# A nanobody against the Actinomyces UPF0102 protein NCTC11636_00787

Target sequence: MTQTPSESEPRPPTRRETGSRGEDIAARYLVDRGWLILERNWRPGRGAGLRGELDIIALDPEPGPEHHEAGPAPRPGLVVVEVKTRTSLRAGAPAEAVDSLKLARLRALAGAWVAGSTVDHEGLRIDVVSVLLRPGQPAVLRHHRGVGQ

Starting nanobody (VHH): QVQLVESGGGMVQPGGSLRLSCAASGFTFHIPNMSWVRRAPGKGPEWVSTILLEDGIISYADSVKGRFTISRDNAKNTLYLQMNSLKPEDTALYYCTAIGLRGGGTVKRYKFYWGQGTQVTVSS

This is the structural model for those sequences.
Amino acid sequence: MTQTPSESEPRPPTRRETGSRGEDIAARYLVDRGWLILERNWRPGRGAGLRGELDIIALDPEPGPEHHEAGPAPRPGLVVVEVKTRTSLRAGAPAEAVDSLKLARLRALAGAWVAGSTVDHEGLRIDVVSVLLRPGQPAVLRHHRGVGQ
Amino acid sequence: QVQLVESGGGMVQPGGSLRLSCAASGFTFHIPNMSWVRRAPGKGPEWVSTILLEDGIISYADSVKGRFTISRDNAKNTLYLQMNSLKPEDTALYYCTAIGLRGGGTVKRYKFYWGQGTQVTVSS
């Protein structure tokens, strides 16, 4: 039993690497629940006059509880998922909180994406997935449906 | 052109088993996923299970984990749902669904396809 000596003792992850891990965890969580990921880290074209990006755009196979009956068959919900990754339990706003300015930006970006795509869906919803990453501990994930509605 | 045809529903006593089939035809484009969705009497739709066709990743609703198994026969282009340990709350119209992806480049088109459903009734 011979193992190649490792020079790759993990260096501390950068802020970008930590965020990328959080997004990967969020995406896997959604896929494990039947969601279809349509885009990750989407940005509008430069001519759109919008700044920022959408972390995850996905289809939720199970629309919200208010969506009963209307048609002969169910349709998926279109959801923009904002991913918040944290490495500590510092005092501050709750992980699910998204202020009104950020919500407005997410809605504007979502509108731009919809304008450039054709998707068979029911409505548009914004969700938050918070991911807490601490060394040596399992990730803690919380999914907050329909924020700012 | 595109068709999803479900079969295998029926009446069964609690604790029994059924195997649903969904024959898929007419797809000339990429299909990222196929799913089973059910609608119980007087209720909205409930997602049951999905298989992602590119990666083979399988997922289940909590209410059916350990009792239901989704599978696919690529040679026959058929999706299956093996349902074991059936309960009265599993009574529903079961739909096979697919999401197709057409187009490329800057414009992507996702279309939702579904069958007519097959009735499953679990009664004591």
């Amino acid at each position: 039993m011979t193992q190649t000596p490792s020079e790759s003792e993990p260096r501390p992850p950068t802020r970008r690497e930590t965020g990328s891990r959080g997004e990967d965890i969020a995406a896997r969580y959604l896929v494990d629940r039947g969601w279809l990921i349509l885009e990750r880290n989407w940005r509008p074209g430069r001519g759109a006059g919008l700044r920022g990006e959408l972390d995850i755009i996905a289809l939720d196979p199970e629309p919200g509880p208010e969506h009963h009956e209307a048609g002969p068959a169910p349709r998926p919900g279109l959801v923009v998922v904002e991913v918040k990754t944290r490495t500590s339990l510092r005092a501050g706003a709750p992980a699910e909180a998204v202020d009104s300015l950020k919500l407005a930006r997410l809605r504007a970006l979502a509108g731009a994406w919809v304008a450039g795509s054709t998707v068979d869906h029911e409505g548009l919803r914004i969700d938050v997935v918070s991911v807490l990453l601490r060394p040596g501990q399992p990730a803690v994930l919380r999914h907050h449906r329909g924020v700012g509605q | 052109q595109v068709q999803l045809v479900e079969s295998g529903g029926g009446m069964v006593q609690p604790g029994g088993s059924l195997r649903l089939s969904c024959a898929a035809s007419g797809f000339t484009f990429h299909i990222p996923n196929m799913s089973w969705v059910r609608r119980a009497p007087g209720k909205g739709p409930e997602w049951v299970s999905t298989i992602l066709l590119e990666d083979g990743i399988i997922s289940y609703a909590d209410s059916v984990k350990g009792r239901f198994t989704i599978s696919r026969d690529n040679a026959k282009n058929t999706l299956y749902l093996q349902m074991n340990s059936l309960k009265p709350e599993d009574t529903a119209l079961y739909y096979c669904t697919a999401i197709g992806l057409r187009g490329g480049g800057t414009v992507k088109r996702y279309k939702f396809y579904w069958g007519q459903g097959t009735q499953v009734t679990v009664s004591s």

The site on this UPF0102 protein runs from a helix end (V31 to R33) through G34 into a strand carrying L36 and L38, with L59 nearby. Around it lie target loops at P61 and E62, the proline-rich P72 to P76, and S117 to D120.

Residues are numbered sequentially along each chain, without an antibody numbering scheme. All mutations are in the binder, and each mutant is compared with the template, the best design so far. Every structure and outcome here is computed, and none has been confirmed by experiment.

## CDR3 along the target's T118 loop

Y110Q replaces a CDR3 tyrosine that rests on target L38 and V119 and shares a backbone hydrogen bond with T118. The mutation is predicted to be strongly deleterious. No reliable binding pose emerges, perhaps because a flexible, polar glutamine covers those hydrophobic side chains poorly.

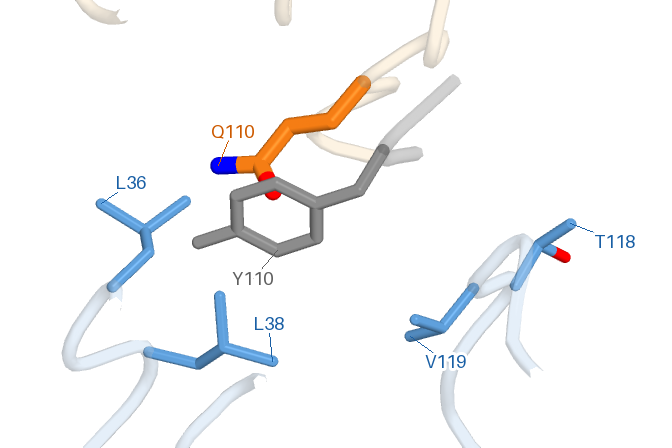
Y110Q laid onto the template's pose, with the old side chain gray, the new one orange, and target L36, L38, T118 and V119 blue. Here and below, any dashes link polar atoms that lie close in one sampled model; the description keeps to bonds found in a majority of the models.

V107H alters a CDR3 residue that only grazes target G116. It is computed to be favorable, and H107 enters the template. The histidine also just brushes G116, while binder W47 gains contact with target E62 and binder L52 leaves target V31. These contacts do not clearly explain the gain.

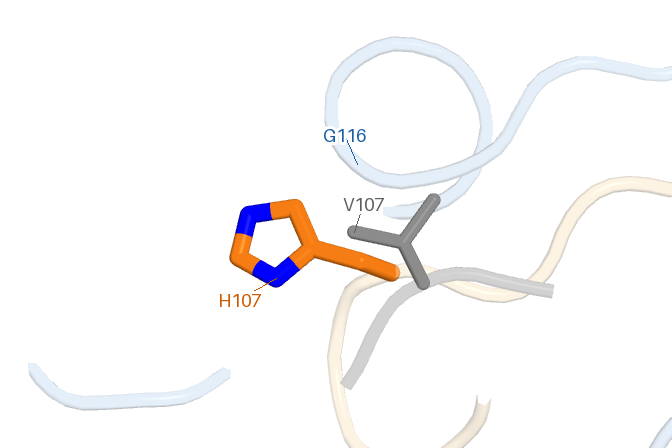
V107H beside target G116.

K108L removes a lysine that forms a salt bridge with target E39 and a backbone hydrogen bond with T118. The result is computed to be highly unfavorable, and the nanobody cannot be placed with confidence. Leucine has no charge to offer E39, which is a plausible cause.

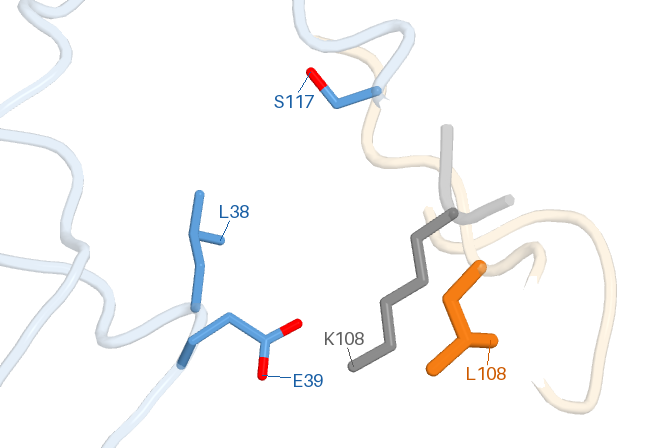
K108L with target L38, E39 and S117.

## The target's helix end and adjoining strand

N33F and I57Y come together in one mutant. In CDR1, N33 scarcely reaches target L36, and in CDR2, I57 lies against target V31. The pair is predicted to be beneficial, and both are carried forward. F33 covers target G34 and L36, while Y57 keeps the V31 contact and hydrogen-bonds to target D32. Among other adjustments, binder W47 reaches D32 and binder P32 leaves L36. Either ring could help by burying more surface, and this mutant cannot separate them.

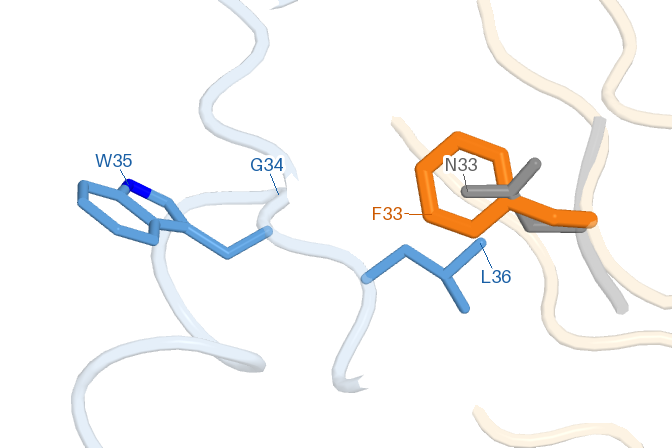
N33F with target G34, W35 and L36.

K108Y puts an aromatic ring in place of the lysine paired with target E39 and T118. This is predicted to be strongly deleterious. The tyrosine keeps the backbone bond to T118, lies against E39 and even hydrogen-bonds to it. Taken with K108L, this suggests that neutral contacts cannot replace the positive charge.

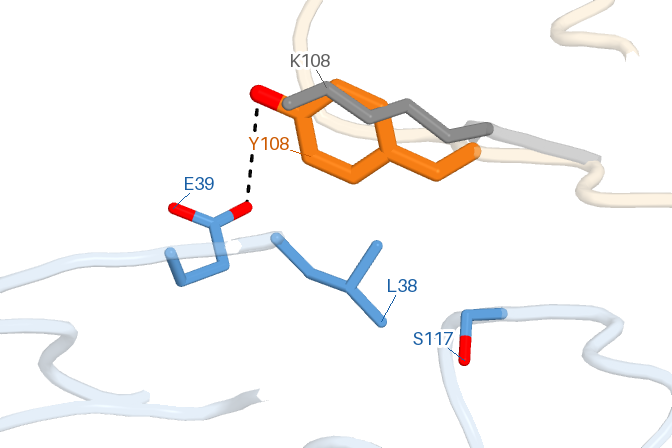
K108Y with target L38, E39 and S117.

F33N restores asparagine where the ring covers target G34 and L36, leaving binder Y57 in place. The reversal is computed to be highly unfavorable. N33 touches L36 and hydrogen-bonds to the backbone of target I37, but the pose shifts: CDR2 gains contacts with target R28 and V31, while binder W47 loses target P61 and E62. Position 33 therefore matters in its own right, probably because a ring there helps seat the nanobody.

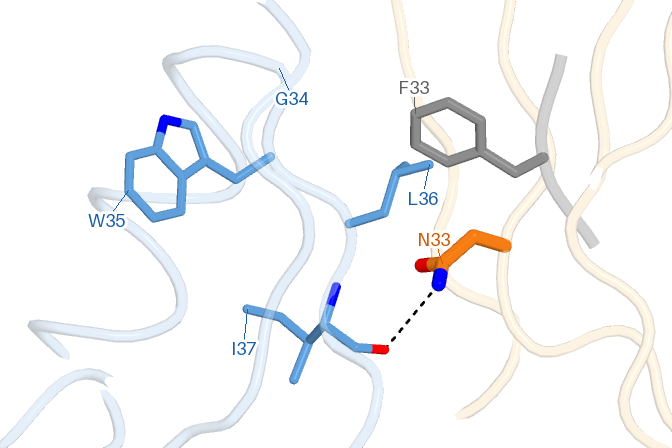
F33N with target G34, W35, L36 and I37.

I99L moves the branch point of a CDR3 side chain that sits on target L36. Its effect is predicted to be neutral, so the template keeps I99. Leucine touches both L36 and target L59, while binder Y95 loses target A73. This hydrophobic patch appears to accept either shape.

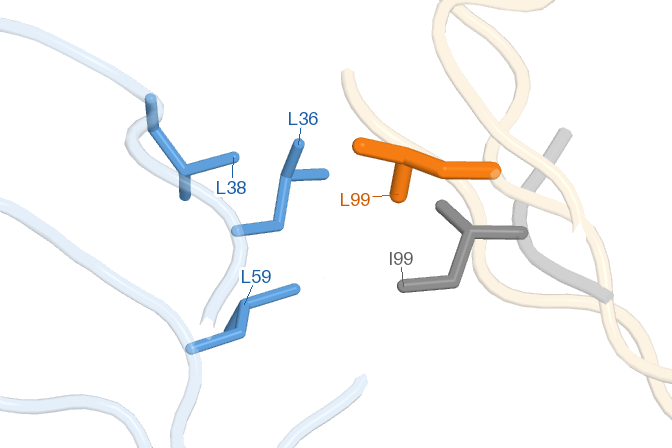
I99L with target L36, L38 and L59.

## CDR2 on the helix and CDR3 near target V119

Y57F with Y110P changes two tyrosines. Y57 touches target V31 and hydrogen-bonds to D32, while Y110 covers target L38 and V119 and pairs with the T118 backbone. Together they are computed to be highly unfavorable, with no dependable pose. Proline lacks both an aromatic ring and a backbone NH, making it the likelier cause, although the lost hydroxyl at position 57 may contribute.

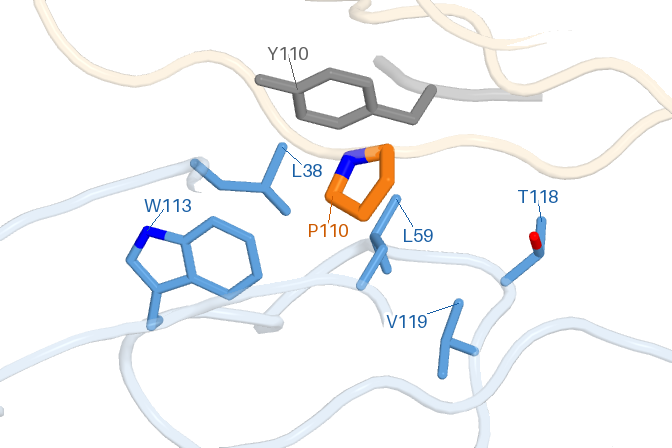
Y110P with target L38, L59, W113, T118 and V119.

Y110S, made alone, shrinks the side chain over target L38 and V119. It is predicted to be severely deleterious, and the complex is again left uncertain. Serine can still make backbone hydrogen bonds, so, as with glutamine, the missing ring is the probable problem.

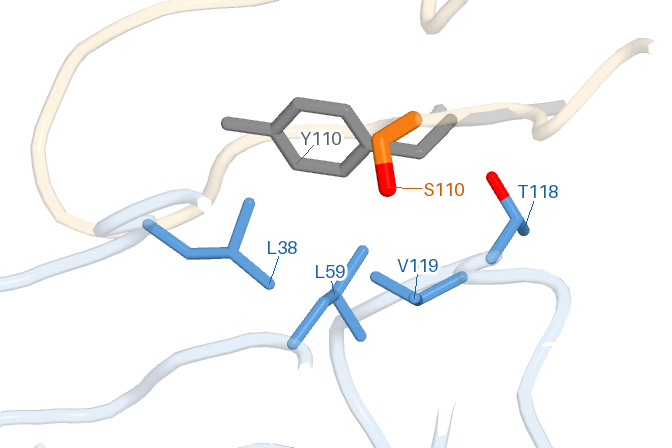
Y110S with target L38, L59, T118 and V119.

S59L and R109W replace a CDR2 serine lying against target D32 and a CDR3 arginine lying against target T118. This mutant is computed to be very unfavorable and yields no trustworthy pose. Leucine may crowd the acidic D32, or tryptophan may fit poorly along the loop, but neither effect is isolated.

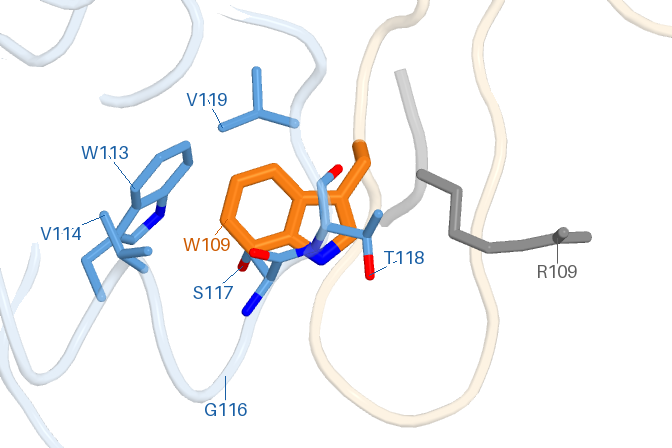
R109W laid onto the template's pose, with target W113, V114 and G116 to V119.

## The proline-rich loop and the region around target G34

F112L trims a CDR3 phenylalanine that rests on target R75 and P76. The change is predicted to be deleterious. Leucine holds only P76, and binder W114 also loses R75. New contacts elsewhere, including a hydrogen bond from binder Y95 to the target P72 backbone, apparently cannot make up for the ring's broad face.

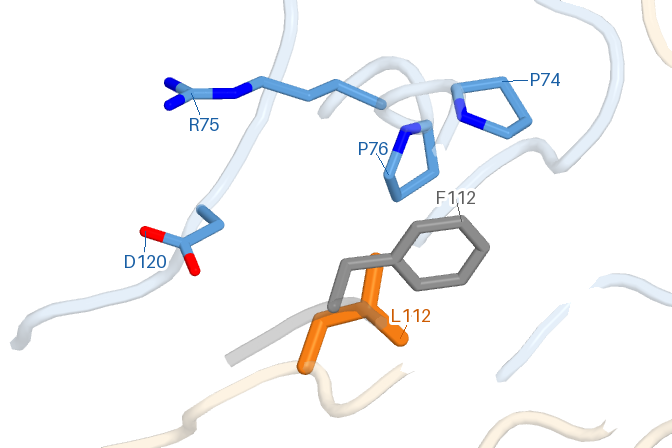
F112L with target P74, R75, P76 and D120.

S59M and G105Y enlarge two small residues: the serine against target D32 and a CDR3 glycine that skims target E39. The combination is computed to be highly unfavorable, leaving no reliable contacts to inspect. Both mutants that enlarge S59 fare badly, which hints at limited room. Each carries a second mutation, however, and here losing glycine's flexibility could equally disturb CDR3.

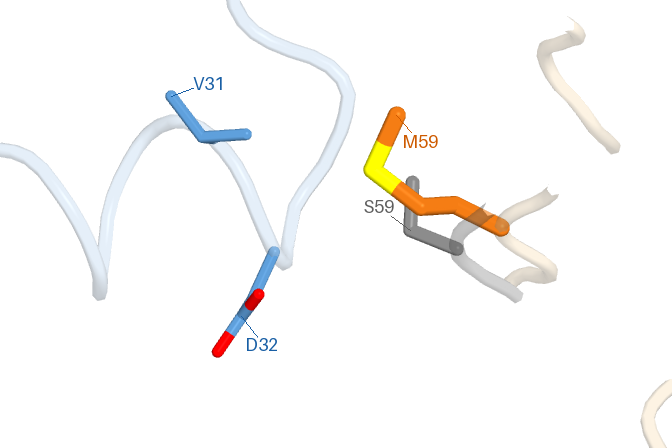
S59M with target V31 and D32.

F33Y adds a hydroxyl to the ring over target G34 and L36. It is predicted to be beneficial, and Y33 joins the template. The ring keeps both contacts and gains a hydrogen bond to the G34 backbone. Elsewhere, binder Y95 touches and hydrogen-bonds to target P72, and binder W47 leaves target D32. Glycine leaves its backbone accessible, so the likely advantage is a polar anchor added without giving up the ring's packing.

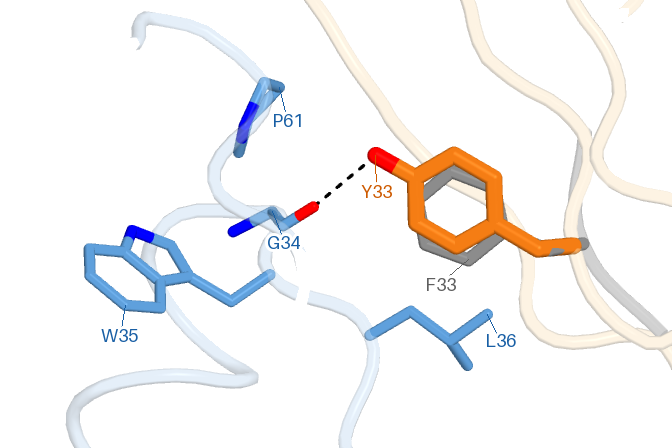
F33Y with target G34, W35, L36 and P61.

## CDR3 beside target P76, V119 and D120

F112M replaces a ring that, in this template, spans target P74, R75, P76 and D120. The mutation is computed to be unfavorable. Methionine retains only P76, and target P74 loses binder V37 while gaining binder W114. A flexible hydrophobic chain seems an incomplete substitute for a flat ring against these prolines.

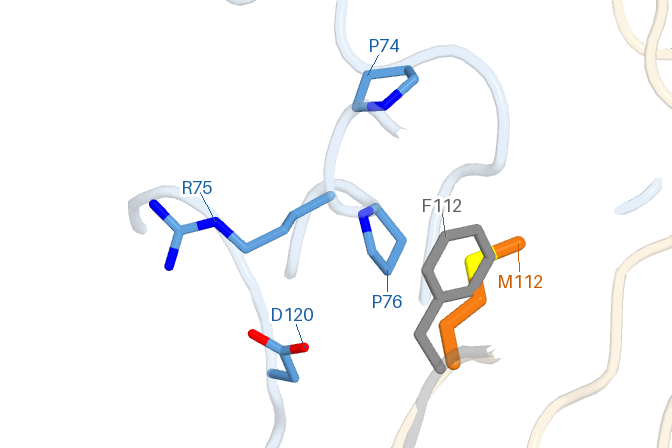
F112M with target P74, R75, P76 and D120.

F112L, now made alongside Y33, removes the same ring from target P74 to P76 and D120. In this background it is predicted to be strongly deleterious. Leucine again reaches only P76, and binder Y33 gives up target G34 for a hydrogen bond to the I37 backbone. The disturbance seems to spread to CDR1, which may explain the larger penalty.

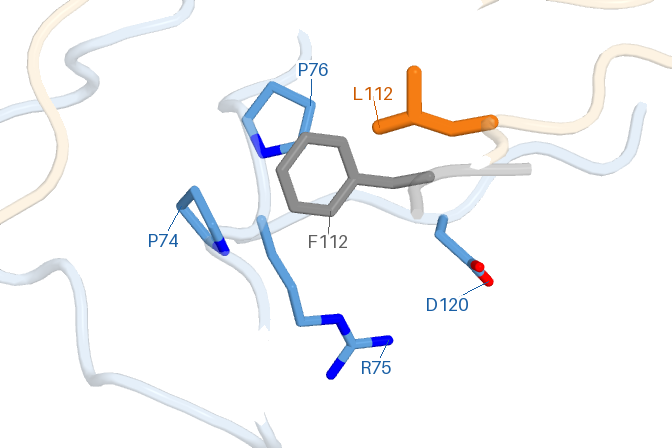
F112L in the Y33 template, with target P74, R75, P76 and D120.

Y110F takes the hydroxyl from the residue that covers target L38 and V119 and now makes backbone hydrogen bonds with both T118 and D120. The effect is predicted to be neutral, and Y110 stays. Phenylalanine preserves the packing and the T118 bond, though not the D120 bond. Set beside the glutamine and serine mutants, this points to the ring as the important feature.

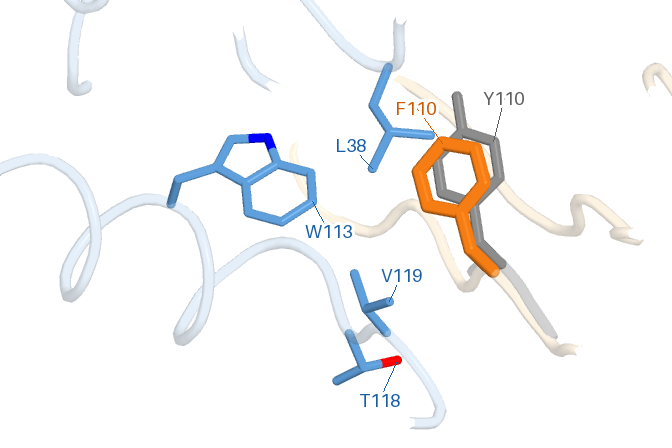
Y110F with target L38, W113, T118 and V119.

F112R puts a charged side chain where phenylalanine meets target P74 to P76 and D120. It is computed to be highly unfavorable, and no convincing pose is found. Although arginine could in principle pair with D120, it probably suits the prolines poorly and may be repelled by target R75.

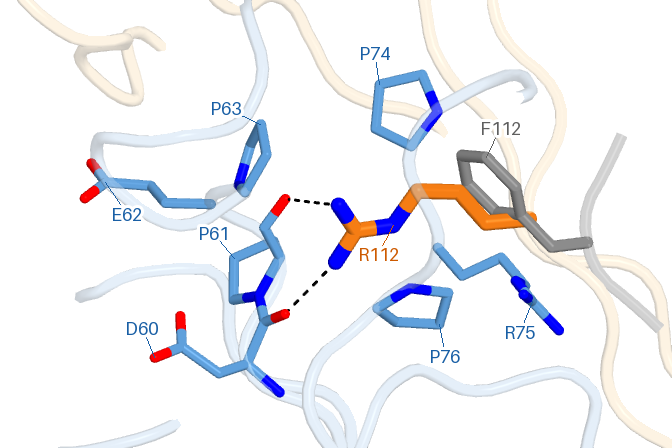
F112R with target D60 to P63 and P74 to P76.

## The interface as a whole

The best design of the series carries N33Y, I57Y and V107H. It is computed to be far more favorable than the start, and its interface is predicted with confidence.

Final sequence: QVQLVESGGGMVQPGGSLRLSCAASGFTFHIPYMSWVRRAPGKGPEWVSTILLEDGYISYADSVKGRFTISRDNAKNTLYLQMNSLKPEDTALYYCTAIGLRGGGTHKRYKFYWGQGTQVTVSS

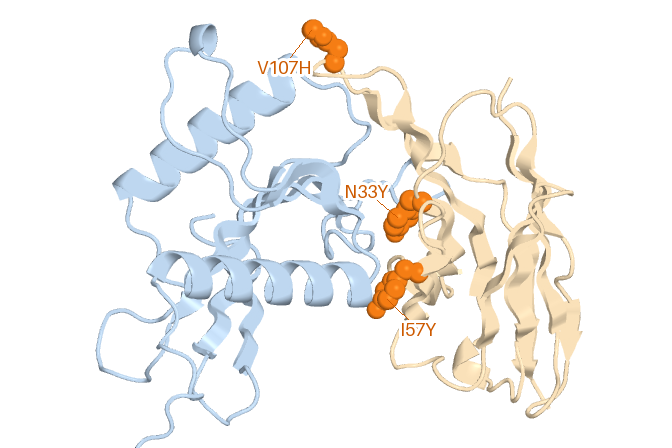
The final complex, with the target pale blue, the binder pale orange and the side chains that differ from the start as orange spheres.

The predictions favor aromatic rings at binder positions 33, 110 and 112. Position 33 does best with tyrosine, which covers target L36 and hydrogen-bonds to the G34 backbone. Position 110 accepts tyrosine or phenylalanine over target L38 and V119, with its backbone paired to T118. Position 112 prefers phenylalanine against the proline-rich loop. Lysine is also favored at binder position 108, although its salt bridge to target E39 appears in earlier templates and not among the final contacts.

Around these, binder position 99 takes isoleucine or leucine, H107 is favored for unclear reasons, and Y57 meets target V31 and D32 without a separately established benefit. The binder's framework also contributes contacts, none tested by mutation: W47 lies by target G34, P61 and E62, while V37, P45, Y95 and W114 line the proline-rich loop.

The predictions argue against removing any of the three rings or putting a neutral residue at 108. They also counsel caution over proline at 110 and bulky hydrophobic residues at 59, 105 and 109, though that evidence comes only from paired mutations.